The target was a glutathione S-transferase from Alphaproteobacteria, or possibly one domain of it, with the sequence: MRQLYHLPICPHSRLARLVLAEKNLDFKLITEKYWQERPDFIALNPAGTLPVLVESSGLVVSEVYPLIEYLEETYPSHTKLITGGPAVHVEVRKIIAWLREKFNQEVTQILLYERVLKRFYREGWADSKELRRATTNLNHHLTYFTYFLQERDWLASPYLSVADLYLAAHLSLIDFLGYMPWGKFQLIKNWYACIKSRPSFRPLLADHFSGITPPTNYSNLDF

The starting design was a 65-residue helical minibinder: MTEEEWQAYQLKENQWVHKAHIGFARKSETMTEEQKEKRIASIKRRFYKYAKEIGLTEEQAEAML

Here is the predicted structure of the unmutated complex.
Amino acid sequence: MRQLYHLPICPHSRLARLVLAEKNLDFKLITEKYWQERPDFIALNPAGTLPVLVESSGLVVSEVYPLIEYLEETYPSHTKLITGGPAVHVEVRKIIAWLREKFNQEVTQILLYERVLKRFYREGWADSKELRRATTNLNHHLTYFTYFLQERDWLASPYLSVADLYLAAHLSLIDFLGYMPWGKFQLIKNWYACIKSRPSFRPLLADHFSGITPPTNYSNLDF
Amino acid sequence: MTEEEWQAYQLKENQWVHKAHIGFARKSETMTEEQKEKRIASIKRRFYKYAKEIGLTEEQAEAML
């Protein structure tokens, strides 16, 4: 059976879980505490990052973007998540790149470091200035994405795509950590509620992680 | 999946998401009834535009919502 090395606190792993589920591809989760730098895991992926997919054939696919492209190319008879013509493909991949780089650096990784990783690295308490910087940046990014949702139900096209699943993966983690400003961004909230209600999303709503208690509404479809 | 099966699947997905947004508007605790009516009309117009692009009549699209 196909294996996915992951953590609940990894937004890229959350995307991989959503894509596999949306495509109805069976998989087994393997929890990997990447900060331990286990020799066997480093041998699989020298970058030491999550997710890592291992197919039943033994093929190892590292890095979230190669993983998404691999699944789309390899399973063309399953649900497509990058559809339409070249203009839509560009828009989807532009949003993927934005989320993987800019959003990740300015929001997600700041919150993860301050609220989670500092504990494992024993590097002190969360810095309130950094948390404020991340939430200020989050508001700017959500304003940006609201612009797309004024004219479309989905970020890149009339159809659900990897762009939507990736933003939802990031926002699901930010919500798990208690930092989502749902009340300020009604279009984002409505769009997220559609994704949150999908069967593919239910396992993410059941996630738990030692030392983190998500907000009560994290698992509720009426939030 | 054939092209026709794929288009039918996408139509069902599109119908579902527009019905969901209509429901969100109806449940809103912050909008007036006039704001809800305008919002729902806008959601319906977007669905009718999509439906027209794939070959449905407005009457067919109205029946789906």

The site combined two stretches of target loop, around Thr79 and from Glu151 to Tyr159, with a helical surface bearing Asn190, Ala193 and Cys194. The binder's first helix lay across it. Near one end, binder Trp6 packed on target Thr79, Lys80 and Thr83, and binder Glu13 formed a salt bridge with target Arg198. Farther along, binder Trp16, Val17, His21 and Phe24 gathered around target Cys194. The second helix supplied Arg46, paired with target Asp153, and Tyr50, resting on target Tyr159.

All structures and binding effects described here were computed, and experiments might show otherwise. Each candidate was made from the best design so far, called the template, and compared with it. Mutations always refer to the binder.

In the first candidate, V17P and E62K rendered the binder far less sticky toward the target in the model. Val17 had packed on target Asp153, Trp154 and Cys194, whereas Glu62, in the third helix, had no steady contact. The mutant could not be placed on the target with confidence. Proline lacks the backbone NH needed for helical hydrogen bonding, so distortion of the first helix was a likely cause, although the two mutations were not separated.

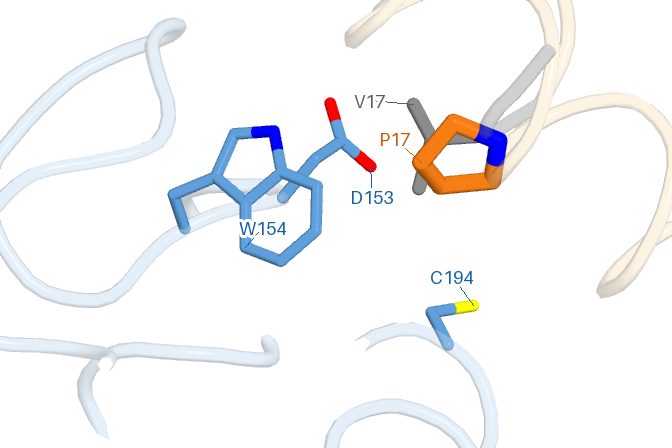
V17P is shown beside target Asp153, Trp154 and Cys194, with the old side chain in gray, the new one in orange and target residues in blue. Throughout, dashed lines are the polar contacts of just the one model drawn; some don't hold up in repeat predictions, and the text doesn't count them.

Introducing V17Y and F24W sharply lowered predicted binding. Both mutations enlarged side chains on the contact face of the first helix, where Phe24 had lain against target Asn190, Ala193 and Cys194. No reliable complex emerged. Crowding was plausible, but this candidate alone could not show at which position.

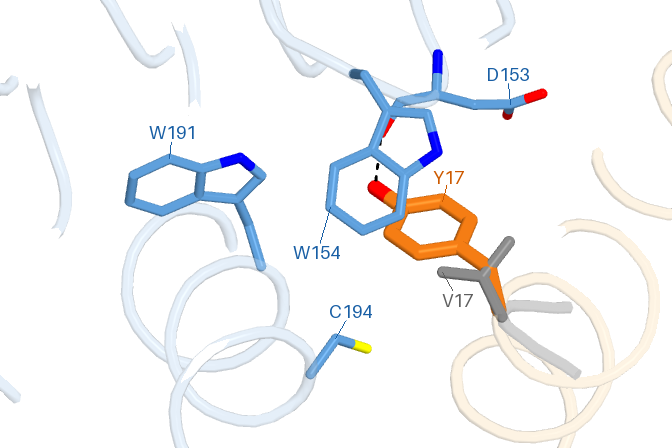
V17Y is shown with target Asp153, Trp154, Trp191 and Cys194.

F24L, by itself, pushed computed binding steeply downward and left the binder without a well-defined position. Leucine is hydrophobic and suits a helix, but it is smaller than phenylalanine and has no flat face. The loss suggested that the patch formed by target Asn190, Ala193 and Cys194 required a particular shape as well as a nonpolar partner.

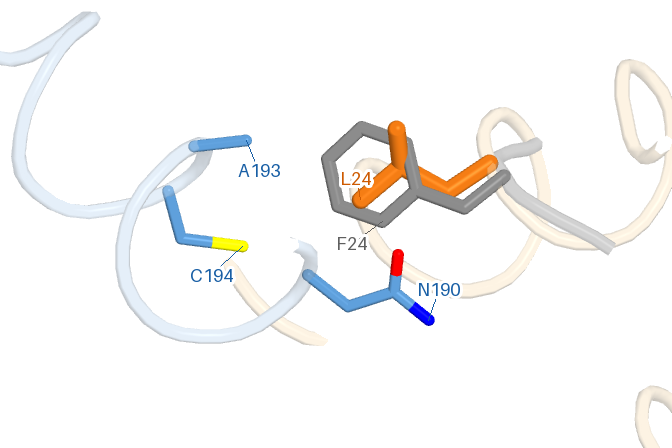
F24L is shown with target Asn190, Ala193 and Cys194.

Incorporating R39F did not appreciably alter predicted affinity. Arg39, in the second helix, had only grazed target Leu187, and the new ring packed against it. Although phenylalanine and leucine are well matched chemically, this contact apparently added little, and the template was retained.

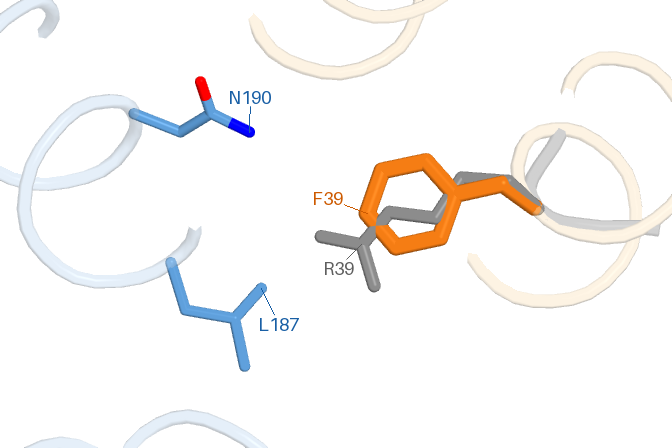
R39F is shown with target Leu187 and Asn190.

The pair W6F and R39E neither helped nor hurt modelled binding. The smaller ring at position 6 kept target Lys80 and Thr83 but gave up Thr79, while Glu39 made no lasting contact. Both positions thus seemed to allow some variation, including a reversal of charge at 39. Neither mutation was kept.

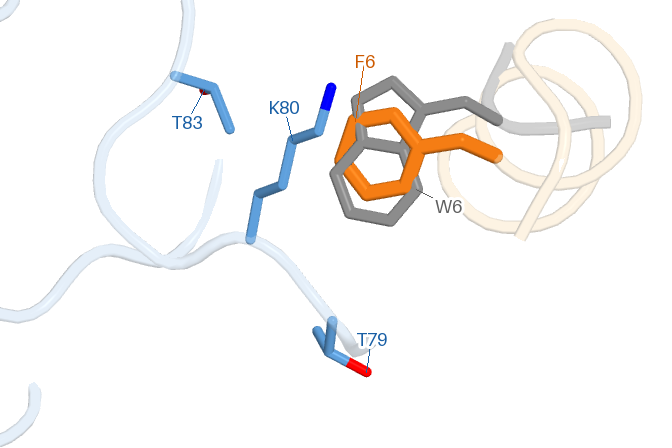
W6F is shown with target Thr79, Lys80 and Thr83.

For this binder, R46F together with Y50Q was predicted to hinder binding severely. Phenylalanine could not reproduce the salt bridge from Arg46 to target Asp153, and glutamine replaced the ring on target Tyr159 with a polar amide. Both of the second helix's main attachments were altered at once, and either change could have explained why the binder no longer docked convincingly.

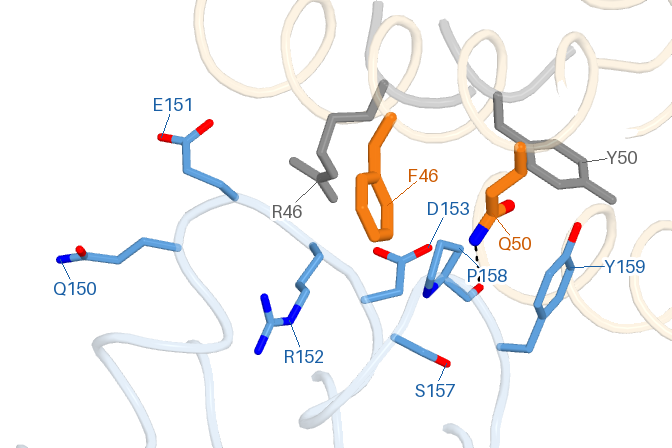
R46F and Y50Q are shown with the nearby target residues, including Glu151, Asp153, Pro158 and Tyr159.

W6Y with R39Y made the binder less sticky in the prediction. Tyr39 packed on target Leu187, as phenylalanine had done without effect. Tyr6 retained target Lys80 but lost both Thr79 and Thr83. Reduced coverage of this loop was therefore the more likely explanation, though neither tyrosine was tested alone.

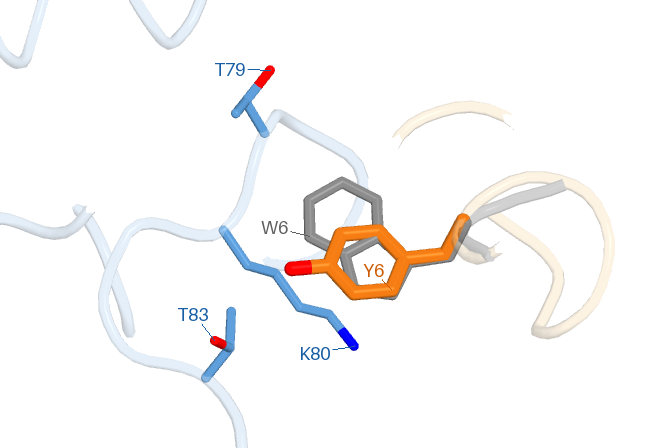
W6Y is shown with target Thr79, Lys80 and Thr83.

Introducing V17P and I43V greatly lowered computed binding. Ile43, in the second helix, had made no consistent contact with the target, and valine merely shortened it. Proline again replaced the valine facing target Asp153, Trp154 and Cys194, and again no dependable arrangement was found. The recurrence with a different partner mutation pointed to the proline.

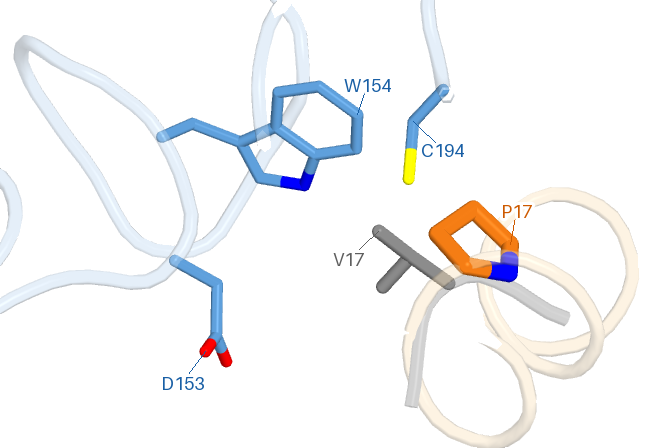
V17P is shown against target Asp153, Trp154 and Cys194.

F24Y combined with R46M drove predicted binding far down, leaving the binder's placement uncertain. Tyrosine added a hydroxyl to the ring that had packed around target Ala193, and methionine removed the charge that had paired with target Asp153. A poorly accommodated hydroxyl, a lost salt bridge or both could have been responsible.

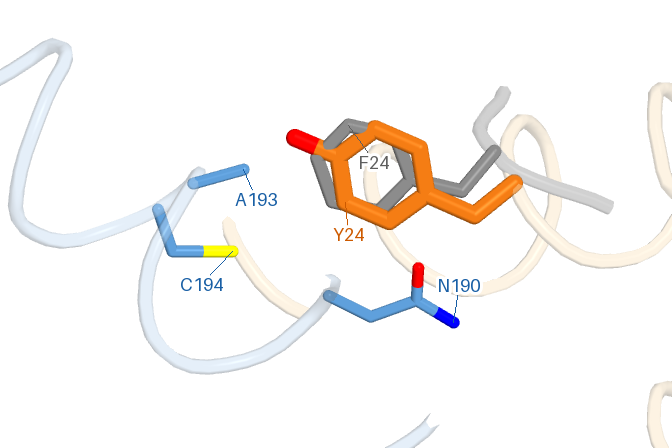
F24Y is shown with target Asn190, Ala193 and Cys194.

Incorporating Y50M left modelled affinity about the same. Methionine packed on target Tyr159 as the tyrosine had, suggesting that a flexible nonpolar chain could substitute for the ring. Elsewhere, binder Trp6 exchanged target Thr79 for Tyr159, and binder Tyr9 gained a hydrogen bond to target Arg198. Binder Trp16 and Val17 lost contact with target Trp154 and Asp153, respectively. These shifts appeared to balance, and the starting design remained the template.

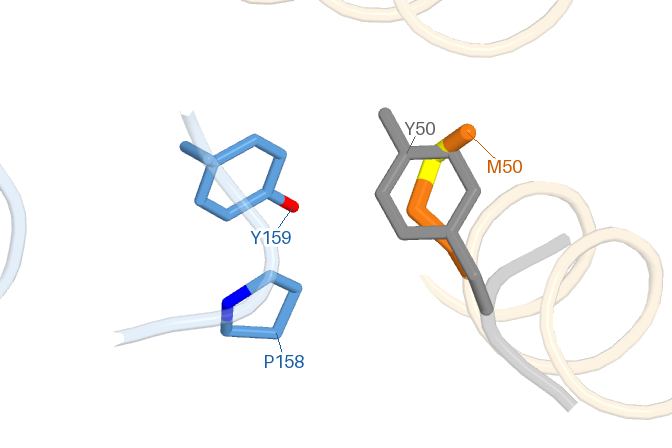
Y50M is shown with target Pro158 and Tyr159.

When V17Y was evaluated with K27R, the pair helped predicted binding and became the new template. Tyr17 preserved the packing on target Asp153, Trp154 and Cys194 and added a hydrogen bond to the backbone of Asp153. Binder Arg46 also gained one to the backbone of target Gln150. Position 27, in the first helix, had no steady contact as either lysine or arginine, so the contacts revealed no role for it. The new hydrogen bonds may have accounted for the gain, but the mutations were not isolated. Since tyrosine could fit at 17, F24W became the stronger suspect in the second candidate.

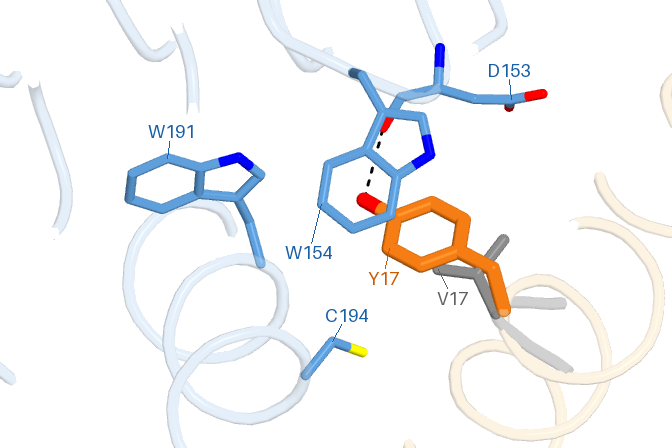
V17Y is shown among target Asp153, Trp154, Trp191 and Cys194.

On this template, Q10Y with H18N strongly hindered computed binding. In the first helix, Gln10 had packed on target Tyr159, and His18 had donated or shared a hydrogen bond with target Asp153. Tyrosine may have been too bulky at 10, or asparagine too short to serve at 18. With no credible complex to inspect, the question stayed open and both mutations were discarded.

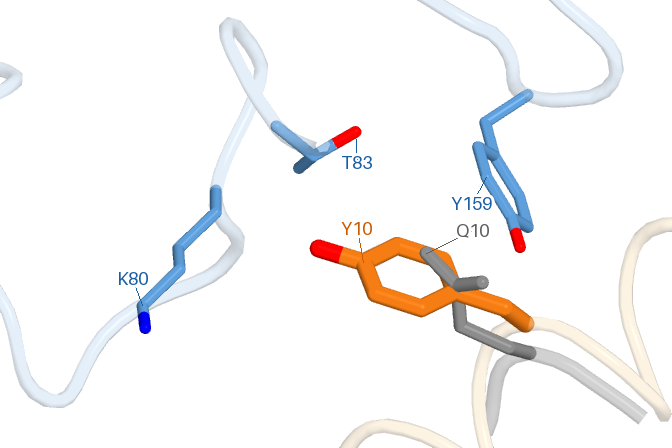
Q10Y is shown with target Lys80, Thr83 and Tyr159.

N14Q and the reversion Y17V rendered the binder stickier in the model. Asn14 had hydrogen-bonded to the backbone of target Pro158 in the starting design, but in the template it only brushed Pro158 and Tyr159. Glutamine, one methylene longer, made that hydrogen bond and also packed on Tyr159. Val17 still touched target Asp153 and Trp154, but the tyrosine's hydrogen bond and Cys194 contact were gone, as was the bond from binder Arg46 to target Gln150. Glutamine's reach was a reasonable explanation for the net gain, though it was not tested separately. This candidate became the template, carrying Gln14 and Arg27.

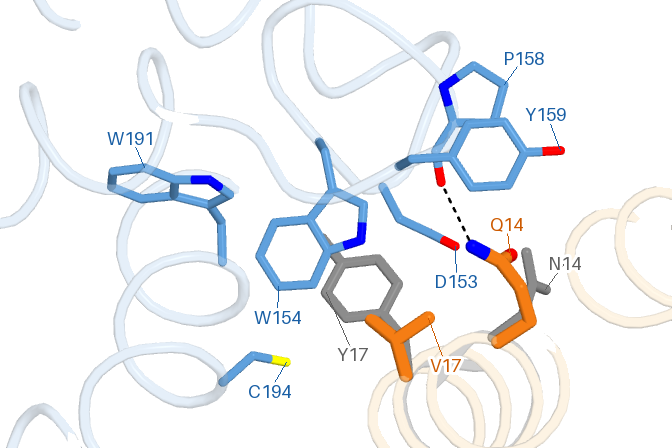
Y17V and N14Q are shown with target residues including Asp153, Trp154, Pro158 and Tyr159.

Introducing H21Y and F24D lowered predicted binding drastically, and the model could not settle on a complex. His21 had fitted among target Asp153, Asn190 and Cys194, where tyrosine would need more room. Aspartate at 24 replaced a broad nonpolar ring with a small charged group. Given the result with leucine, loss of the ring may have been sufficient.

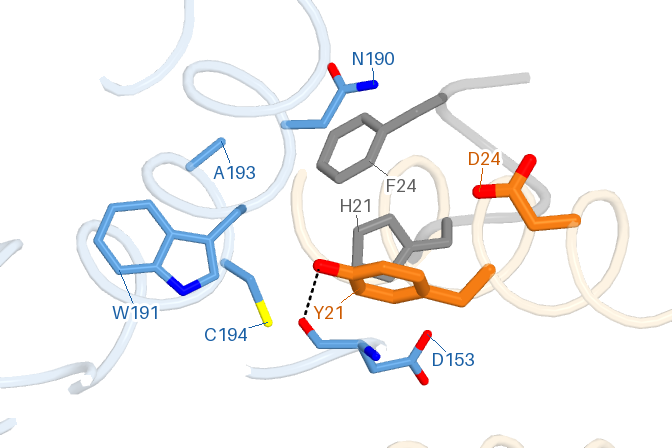
H21Y and F24D are shown with target Asp153, Asn190, Trp191, Ala193 and Cys194.

H21Y paired with R46E pushed modelled binding far downward, again without a trustworthy docking. Glutamate put a negative charge where Arg46 had paired with target Asp153, probably turning attraction into repulsion. Because both candidates containing Tyr21 carried another potentially damaging mutation, the cost of replacing the histidine remained unknown.

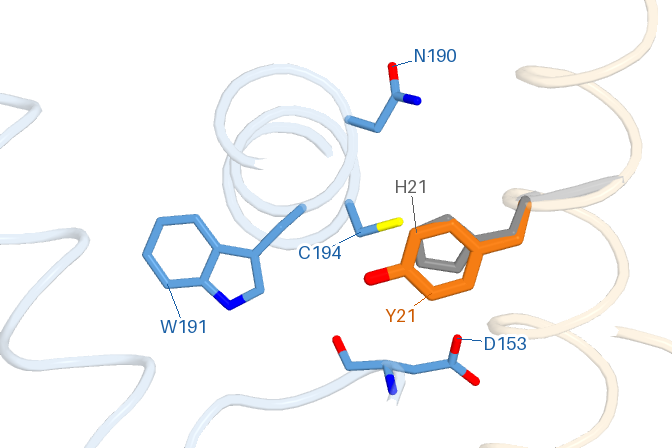
H21Y is shown with target Asp153, Asn190, Trp191 and Cys194, with the variant laid onto the earlier design's pose.

Incorporating H18K boosted predicted affinity, and the mutation was kept. The hydrogen bond from His18 to target Asp153 became a salt bridge, and binder Arg46 gained packing on target Glu151 while keeping its own bridge to Asp153. Histidine is mostly uncharged at neutral pH, whereas lysine carries a positive charge on a long, flexible chain. The gain belonged to this single mutation and probably reflected a better electrostatic match to the acidic loop.

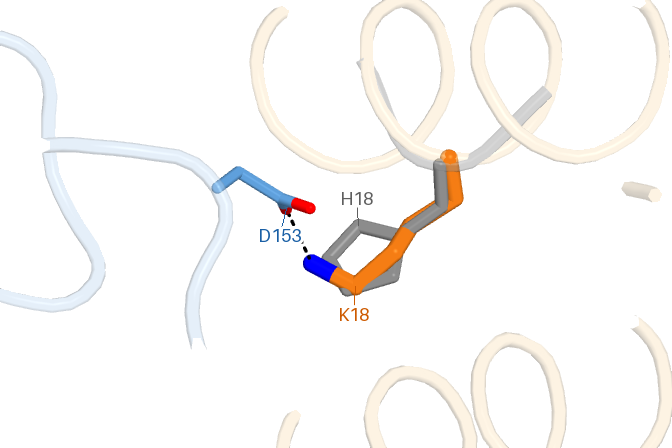
H18K is shown with target Asp153.

This candidate was the best overall. It differed from the start by N14Q, H18K and K27R, had a confidently modelled interface and was predicted to bind far better. Its sequence was: MTEEEWQAYQLKEQQWVKKAHIGFARRSETMTEEQKEKRIASIKRRFYKYAKEIGLTEEQAEAML

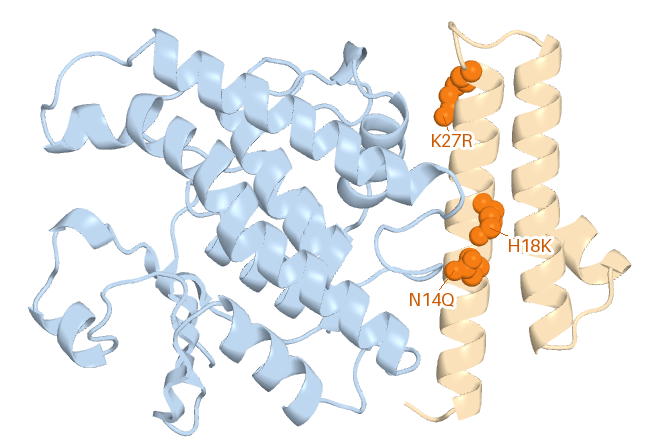
The whole final complex is shown with the target in pale blue, the binder in pale orange and the side chains that differ from the start as orange spheres.

Taken together, the predictions favored an unbroken first helix with positive charge directed at target Asp153, supplied by binder Lys18 and Arg46. They favored phenylalanine at 24, against target Asn190, Ala193 and Cys194, and supported glutamine at 14, reaching the backbone of target Pro158. Position 17 accepted valine or tyrosine against target Asp153 and Trp154. Position 6 took tryptophan or phenylalanine on the loop around target Lys80, and position 50 took tyrosine or methionine on target Tyr159. Binder Glu13, Trp16 and His21 also carried the interface, although none was varied alone, while position 39 offered little.

The predictions disfavored proline at 17 and every replacement tried for Phe24, most clearly leucine. On the evidence of paired mutations only, they also argued against removing or reversing the charge of Arg46, against asparagine at 18 or glutamine at 50, and against tyrosine at 6, 10 or 21.